User: How can a small helical binder cover a patch of greasy side chains and exposed strand backbone while satisfying the charges around it? The target is ribosomal RNA small subunit methyltransferase G from an unclassified Candidatus Cloacimonadota bacterium.

Target: MNKYKEHLVSFLQELELELPENLVERLEQFSYILREVNQKVNVVSRKMPIEWYWTNHFLDSLLILKCMTFSGLTVLDFGTGGGLPGIPLKLAVPDMKIVLLDATHKKILMVEEIIEEMKLEDCEPVCMRVEDFAAITRRPSFDVILCRAVSMEPRYVLPLRRLLKDNGQVIFYKAQMIADIEPFQYQTLFETEDEILGKRRLISIKRDDLIEITEVK

Starting binder, a 91-residue minibinder: MDMSDEERAREFFQRYFHSMRYMARQGLSPEEIAFLLIKFVRRQTRDDDDEEDEKGLRVMRRMDPSILARLLRNALRERGGRGFWFDADDE

Computed backbone of the complex, before any changes:
Amino acid sequence: MNKYKEHLVSFLQELELELPENLVERLEQFSYILREVNQKVNVVSRKMPIEWYWTNHFLDSLLILKCMTFSGLTVLDFGTGGGLPGIPLKLAVPDMKIVLLDATHKKILMVEEIIEEMKLEDCEPVCMRVEDFAAITRRPSFDVILCRAVSMEPRYVLPLRRLLKDNGQVIFYKAQMIADIEPFQYQTLFETEDEILGKRRLISIKRDDLIEITEVK
Amino acid sequence: MDMSDEERAREFFQRYFHSMRYMARQGLSPEEIAFLLIKFVRRQTRDDDDEEDEKGLRVMRRMDPSILARLLRNALRERGGRGFWFDADDE
């Protein structure tokens, strides 16, 4: 077992959660499918060795389980790319409902292929810009919006607010720099200095704090 | 017979099936979905290695809207699956 896989397994044991018994097997299956599709379309970095997927993609995606549960929730993965963080979370929490959103059609086609091959249910890929997605969504539908690869921009404020249910929140996966978040009222839900990943932060903006910041523009 | 315009429209709809299904479950009509899909895909073409999207867009922009709506409705029925949001309308 490579050290990166061992690091993920140790993290999962520390969670003390009831996780699917086959989670590690399913994550391994996902790693091979993700590498295969990445050869066709850049959905993640091609320079990264596959053994690093265990930490830099899967552990990173699953850090949020230290501070929140997703069972029964409806979640949006804004800017999903190769299905991250959404697919690792879906594997860990099978009854979570999730939309995997990306504006890049080739990426969503590959995510669709992954979902079909892994037979994931309640896991829907959608190819739209978040502004358009919010405009056609009839009612606030999401408990949580996840942003791993997308920086906060003024044009996203009202779309994200519209998509969130009352008491919902947007959670950003950050490392060292949070300049895009700093103008908002935010909370740090979780922070760690991981031996392999380095500094990681999970930062939340609640629905009611998604307001336009005129001084920042 | 040029399998051309209708077949190309069907292929385009298949490529965007899940996005169309999401829009349908939000209560949009086939006509509204076809119109919005053309609009959204045109805005997204910045990363445009995709000749199939360009071919589909040209075809859809010149086709009769009522024919597009019929083809779109058929494409949604053909794959038939349920989304996690709502069951497909079976009425």

Expert: Burying nonpolar surface generally pays, provided buried polar groups find partners. Every structure and binding outcome here is a computer prediction, with nothing measured. Each step makes substitutions in the binder and is compared with the current lead, initially the starting design.

User: What do S19V and Q26E do? Ser19 hydrogen-bonds to the backbone of target Cys127; Gln26 rests on target Ile136 and Thr137 and bonds to Arg138's backbone.

Expert: They bring a large predicted loss, with no reliable pose. Valine lacks serine's hydroxyl and glutamate lacks glutamine's amide donor, so either may forfeit a backbone bond.

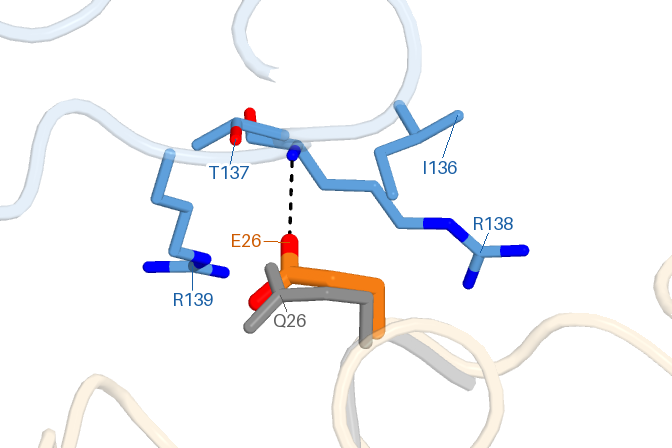
Q26E beside target Ile136, Thr137 and Arg138, with the old side chain gray, the new orange and target residues blue. Only one of the repeated predictions is pictured each time, with dashes for its possible hydrogen bonds; the text goes by what most predictions agree on, which may be fewer bonds.

User: And M23F with Q44W? Met23 touches target Met128 and Ile136, while Gln44 bonds to target Ala103's backbone.

Expert: These are expected to hurt badly. Both rings reach target Met128, but the Ala103 bond disappears and binder Tyr22 loses target Ile136 and Thr137. The added bulk probably disturbs neighboring contacts.

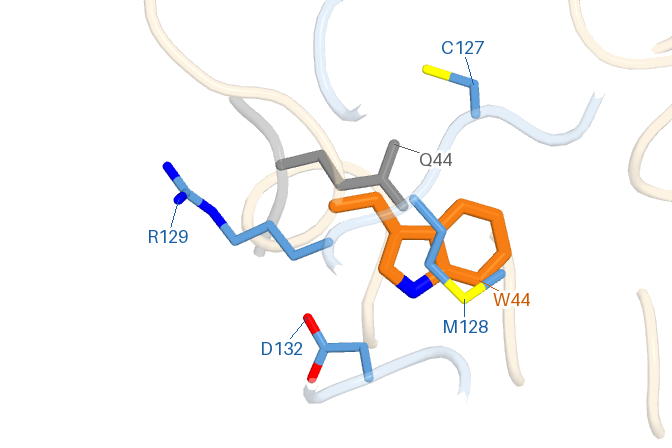
Q44W near target Cys127, Met128 and Arg129, with the old binder overlaid on the new pose.

User: His18, in the first helix, bonds to target Glu112 and touches Pro125; Leu72 has no steady partner. What about H18G and L72N?

Expert: The pair is predicted to be harmless, but no improvement, so the lead stays. Gly18 only grazes the target and Asn72 stays clear, suggesting that histidine's contacts are dispensable.

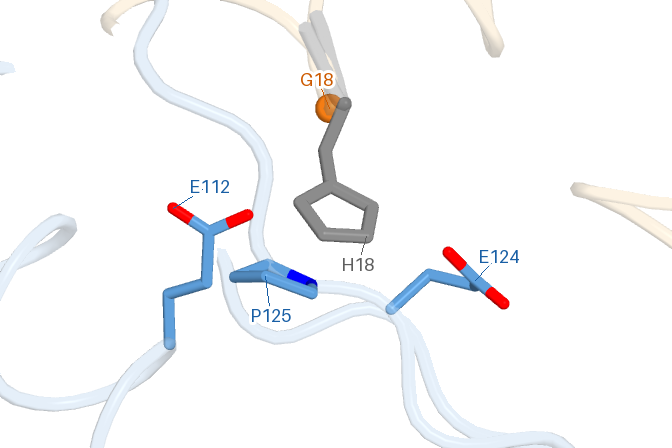
H18G near target Glu112 and Pro125.

User: Consider H18K, D47E, D50L and R79H. Besides His18's contacts, Arg79 pairs with target Glu112 and Glu116, Asp50 brushes target His105 and Lys106, and Asp47 has no steady partner.

Expert: Predicted binding falls sharply, and no dependable pose emerges. Losing Arg79's salt bridges is one possible cause among four changes.

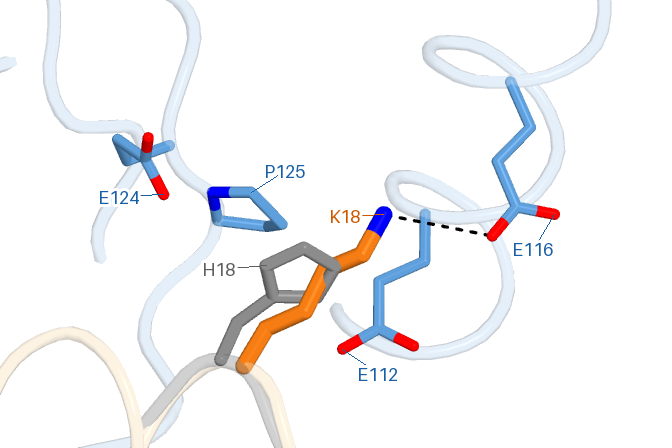
H18K near target Glu112, Glu116 and Pro125.

User: How about R21Y, Y22E, L36F and F40A? On the target, Arg21 pairs with Glu124; Tyr22 covers Val126, Phe133 and Ile136 and bonds to Thr137; Leu36 grazes Ile136; Phe40 covers Met128, Asp132 and Ile136.

Expert: The predicted loss is large, leaving the placement uncertain. Removing two rings from the greasy patch and putting a charge there is probably costly.

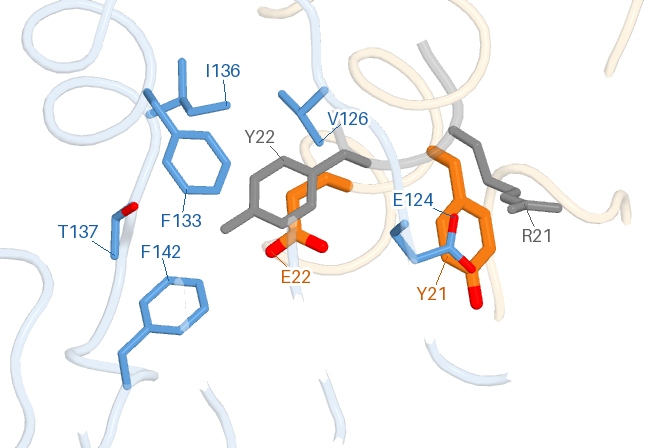
Y22E and R21Y by target Glu124, Val126, Phe133 and Ile136.

User: What of Y16F, R21E, Q44A and D50S? Tyr16 bonds to target His105 and touches Cys127; Arg21, Gln44 and Asp50 meet target Glu124, Ala103 and His105, respectively.

Expert: They are predicted to diminish binding greatly. Phe16 keeps only its packing against His105, Ala44 scarcely reaches Ala103, and Ser50 loses touch. Glu21 faces Glu124, likely turning attraction into repulsion.

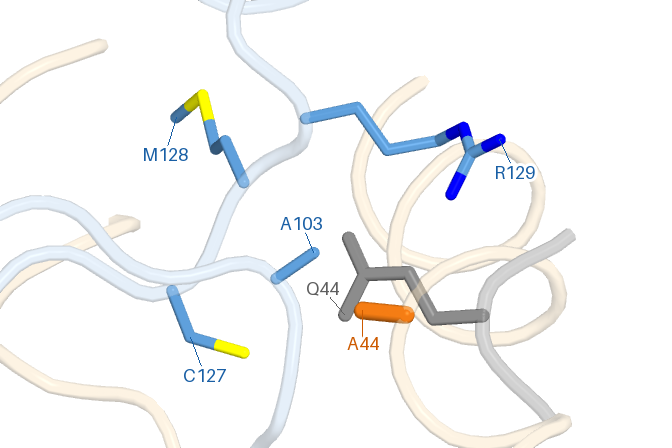
Q44A near target Ala103, Cys127 and Met128.

User: Take S19F, R43S, D49Q and D53L. Ser19 holds target Cys127's backbone, Arg43 pairs with target Asp132 near Arg129, Asp53 bonds to target His105, and Asp49 lacks a steady partner.

Expert: This set is expected to hurt severely, and yields no trustworthy pose. Three polar links are removed, and phenylalanine may also crowd the strand.

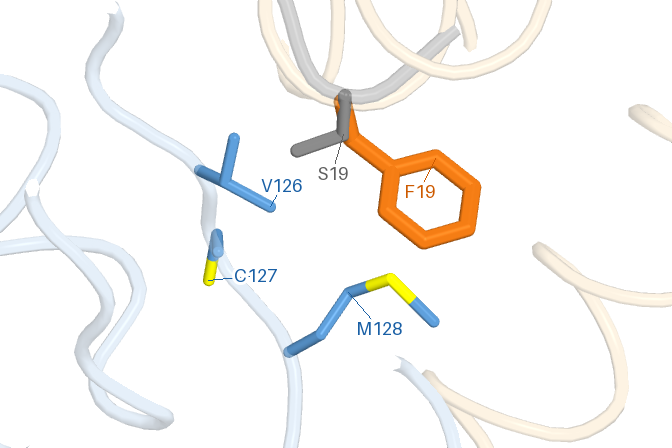
S19F against target Val126, Cys127 and Met128.

User: And R15H, S19A, R43T and R79H? Arg15 lies against target His105, bonding through its own backbone; the others hold target Cys127, Asp132 and the Glu112/Glu116 pair.

Expert: A steep predicted loss follows, without a credible pose. Alanine is small, so the missing hydroxyl fits the Ser19 variants better than crowding does, though none changes Ser19 alone.

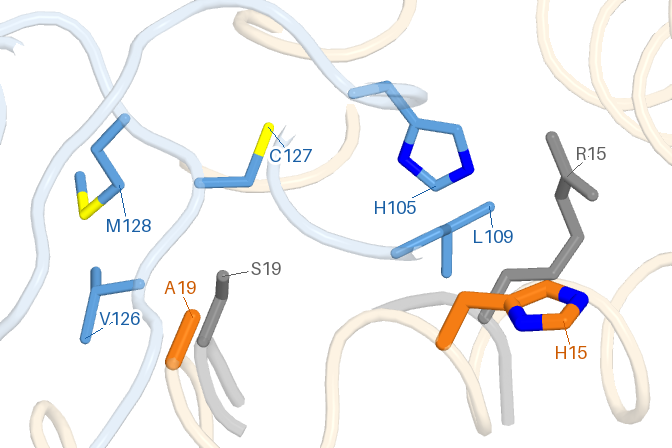
R15H and S19A near target His105 and Cys127.

User: What happens with R21S, L28E, F40W and F84Y? On the target, Arg21 pairs with Glu124, Leu28 touches Ile136, Phe40 spans Met128, Asp132 and Ile136, and Phe84 touches Lys97 and Asp122.

Expert: They are predicted to be harmful. Glu28 gains a salt bridge to target Arg138, but Ser21 and Tyr84 lose contact and Trp40 keeps only Met128. One new charge pair apparently cannot compensate.

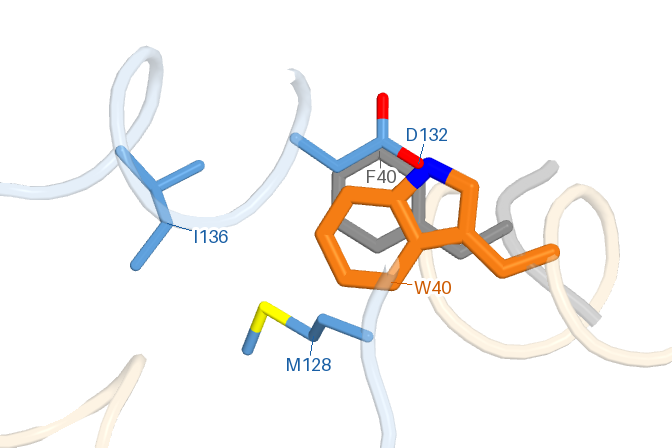
F40W by target Met128, Asp132 and Ile136.

User: What about Y22R, L36M, R79H and F84I? Tyr22 covers the greasy patch, Leu36 grazes it, Arg79 holds two target glutamates, and Phe84 touches target Lys97 and Asp122.

Expert: Expect a large loss, with no convincing pose. Arginine, like glutamate before it, probably suits Tyr22's nonpolar surroundings poorly, though the other substitutions may contribute.

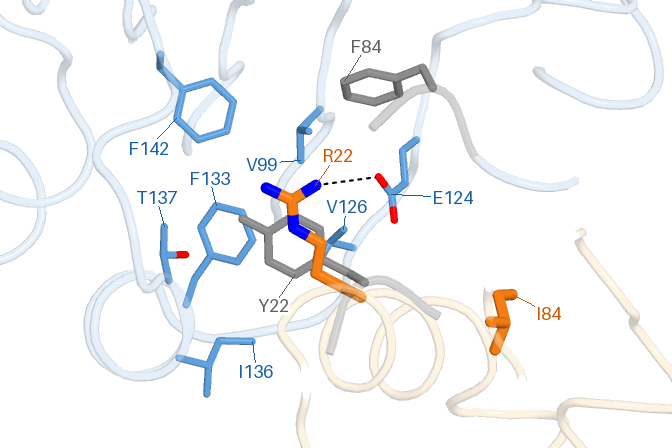
Y22R and F84I, with target Val126, Phe133 and Ile136 among the residues drawn.

User: And F40I with D48Q? Phe40, in the second helix, covers target Met128, Asp132 and Ile136; loop residue Asp48 has no steady partner.

Expert: This is a predicted gain and becomes the current lead. Ile40 keeps Met128 and Asp132, while Gln48 bonds to the backbone of target Ala103 and His105 and touches Thr104. Binder Gln44 now packs against target Cys127. The new amide bonds, a better fit at position 40, or both could be responsible.

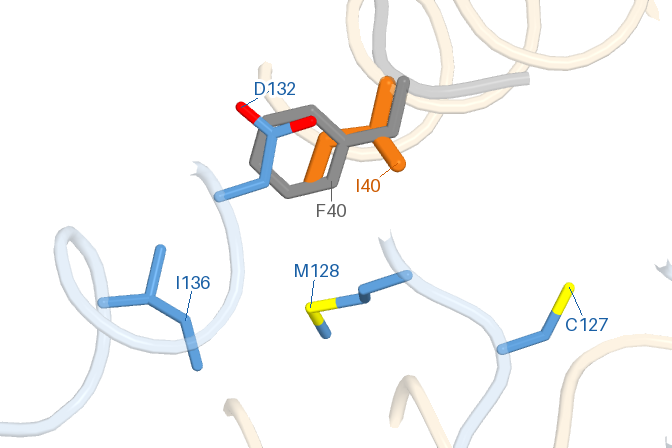
F40I by target Met128, Asp132 and Ile136.

User: From there, what about Y22F, Q44Y, F84H and F86S? Tyr22 bonds to target Thr137; Gln44 bonds to target Ala103 and Arg129 backbones and touches Cys127 and Met128. Neither phenylalanine has steady contacts.

Expert: These are expected to hurt considerably. Phe22 keeps the greasy contacts but loses Thr137. Tyr44 gains a bond to target Asp132 but loses Ala103 and Cys127, while His84 and Ser86 remain unengaged. The missing hydroxyl or the ring at 44 may be responsible.

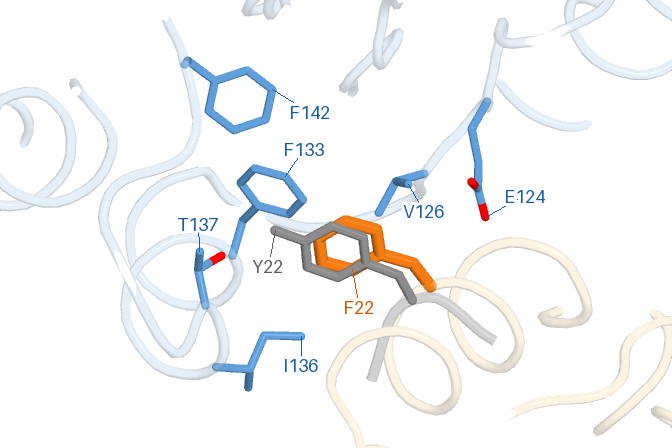
Y22F among target Val126, Phe133, Ile136 and Thr137.

User: Consider R15E, D53G, R79H and F86E. Arg15 and Asp53 contact target His105, Arg79 pairs with target Glu116, and Phe86 is unengaged.

Expert: The prediction is a loss. Glu15 preserves the His105 contacts, but Gly53, His79 and Glu86 have no steady partners. The two lost polar links may explain it.

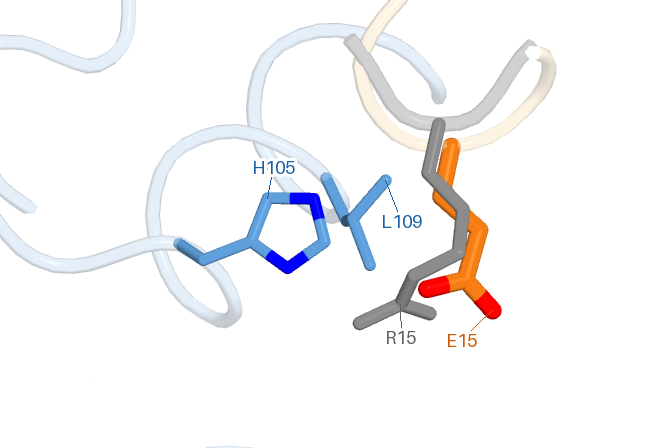
R15E beside target His105 and Leu109.

User: What of H18G, R21K, L28Y and Q44L? On the target, His18 touches Glu112 and Pro125, Arg21 pairs with Glu124, Leu28 touches Ile136, and Gln44 holds the Ala103 and Arg129 backbones.

Expert: Together they are predicted to boost binding, and all carry into the new lead. Gly18 makes little contact, and Lys21 keeps the salt bridge. Tyr28 bonds to Ile136's backbone and packs against target Arg138; Leu44 nestles against target Ala103, Cys127 and Met128. Better packing plausibly outweighs lost bonds, including those from binder Tyr16 and Asp53 to target His105, but no substitution can claim sole credit.

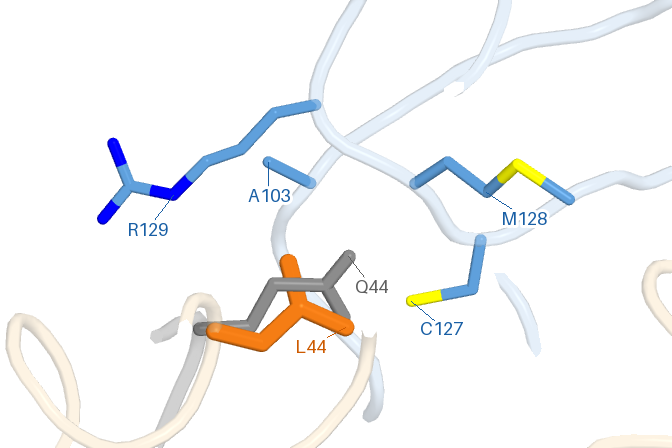
Q44L against target Ala103, Cys127 and Met128.

User: And G18W, Y28E, D47K and D50E? Gly18 grazes target Glu112, Pro125 and Val126, Tyr28 holds target Ile136 and Arg138, Asp47 now pairs with target Arg129, and Asp50 brushes target His105.

Expert: They are predicted to be very harmful. The pose shifts, with Trp18 against target Glu124 and Pro125. Glu28 pairs with Arg138 but loses Ile136, Lys47 and Glu50 disengage, and binder Lys21 loses its salt bridge. Tryptophan's bulk may displace the helix.

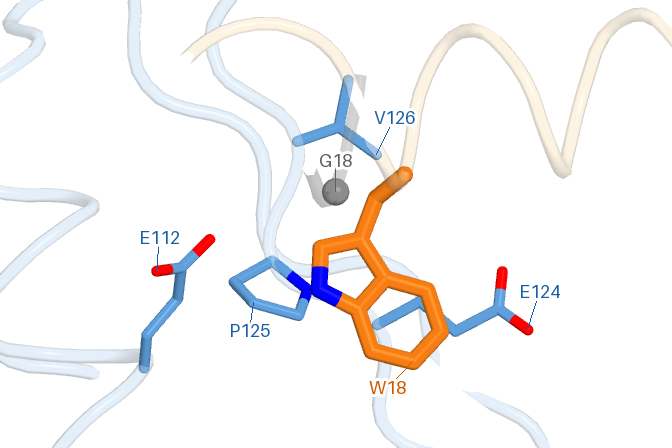
G18W near target Glu124, Pro125 and Val126.

User: Which design comes out best?

Expert: The one carrying H18G, R21K, L28Y, F40I, Q44L and D48Q, with a confidently modelled interface and a large predicted gain over the start.

Sequence: MDMSDEERAREFFQRYFGSMKYMARQGYSPEEIAFLLIKIVRRLTRDQDDEEDEKGLRVMRRMDPSILARLLRNALRERGGRGFWFDADDE

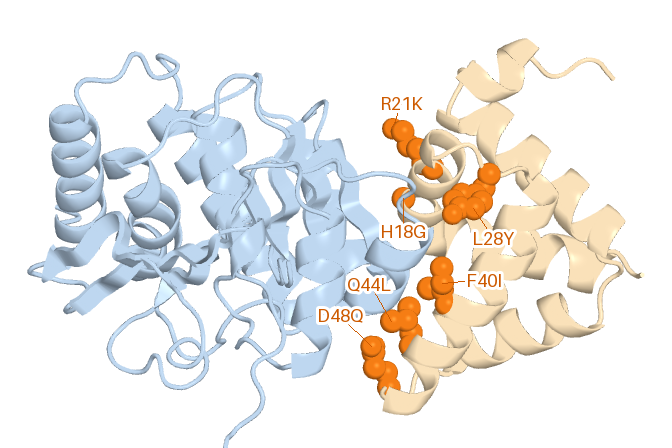
The final complex, target pale blue and binder pale orange, with side chains that differ from the start as orange spheres.

User: What does this target want from a binder?

Expert: The predictions favor nonpolar cover for target Val126, Met128, Phe133 and Ile136, supplied by binder Tyr22, Met23, Tyr28, Leu36, Ile40 and Leu44. They also favor hydrogen bonds to the target backbone from Ser19, Gln26, Tyr28 and Gln48, with Tyr22's hydroxyl on target Thr137 and binder Arg15 and Tyr16 against target His105.

Around the edge, the favored design matches charges: binder Lys21 with target Glu124, Arg43 with Asp132, Asp47 with Arg129, and Arg79 with Glu112 and Glu116.

Since substitutions come in groups, the warnings are inferences. In the binder, the predictions argue against losing Ser19's hydroxyl or Arg79's charge, putting a charge at 22, glutamate at 21 or 28, tryptophan at 18 or 40, and aromatic rings at 44.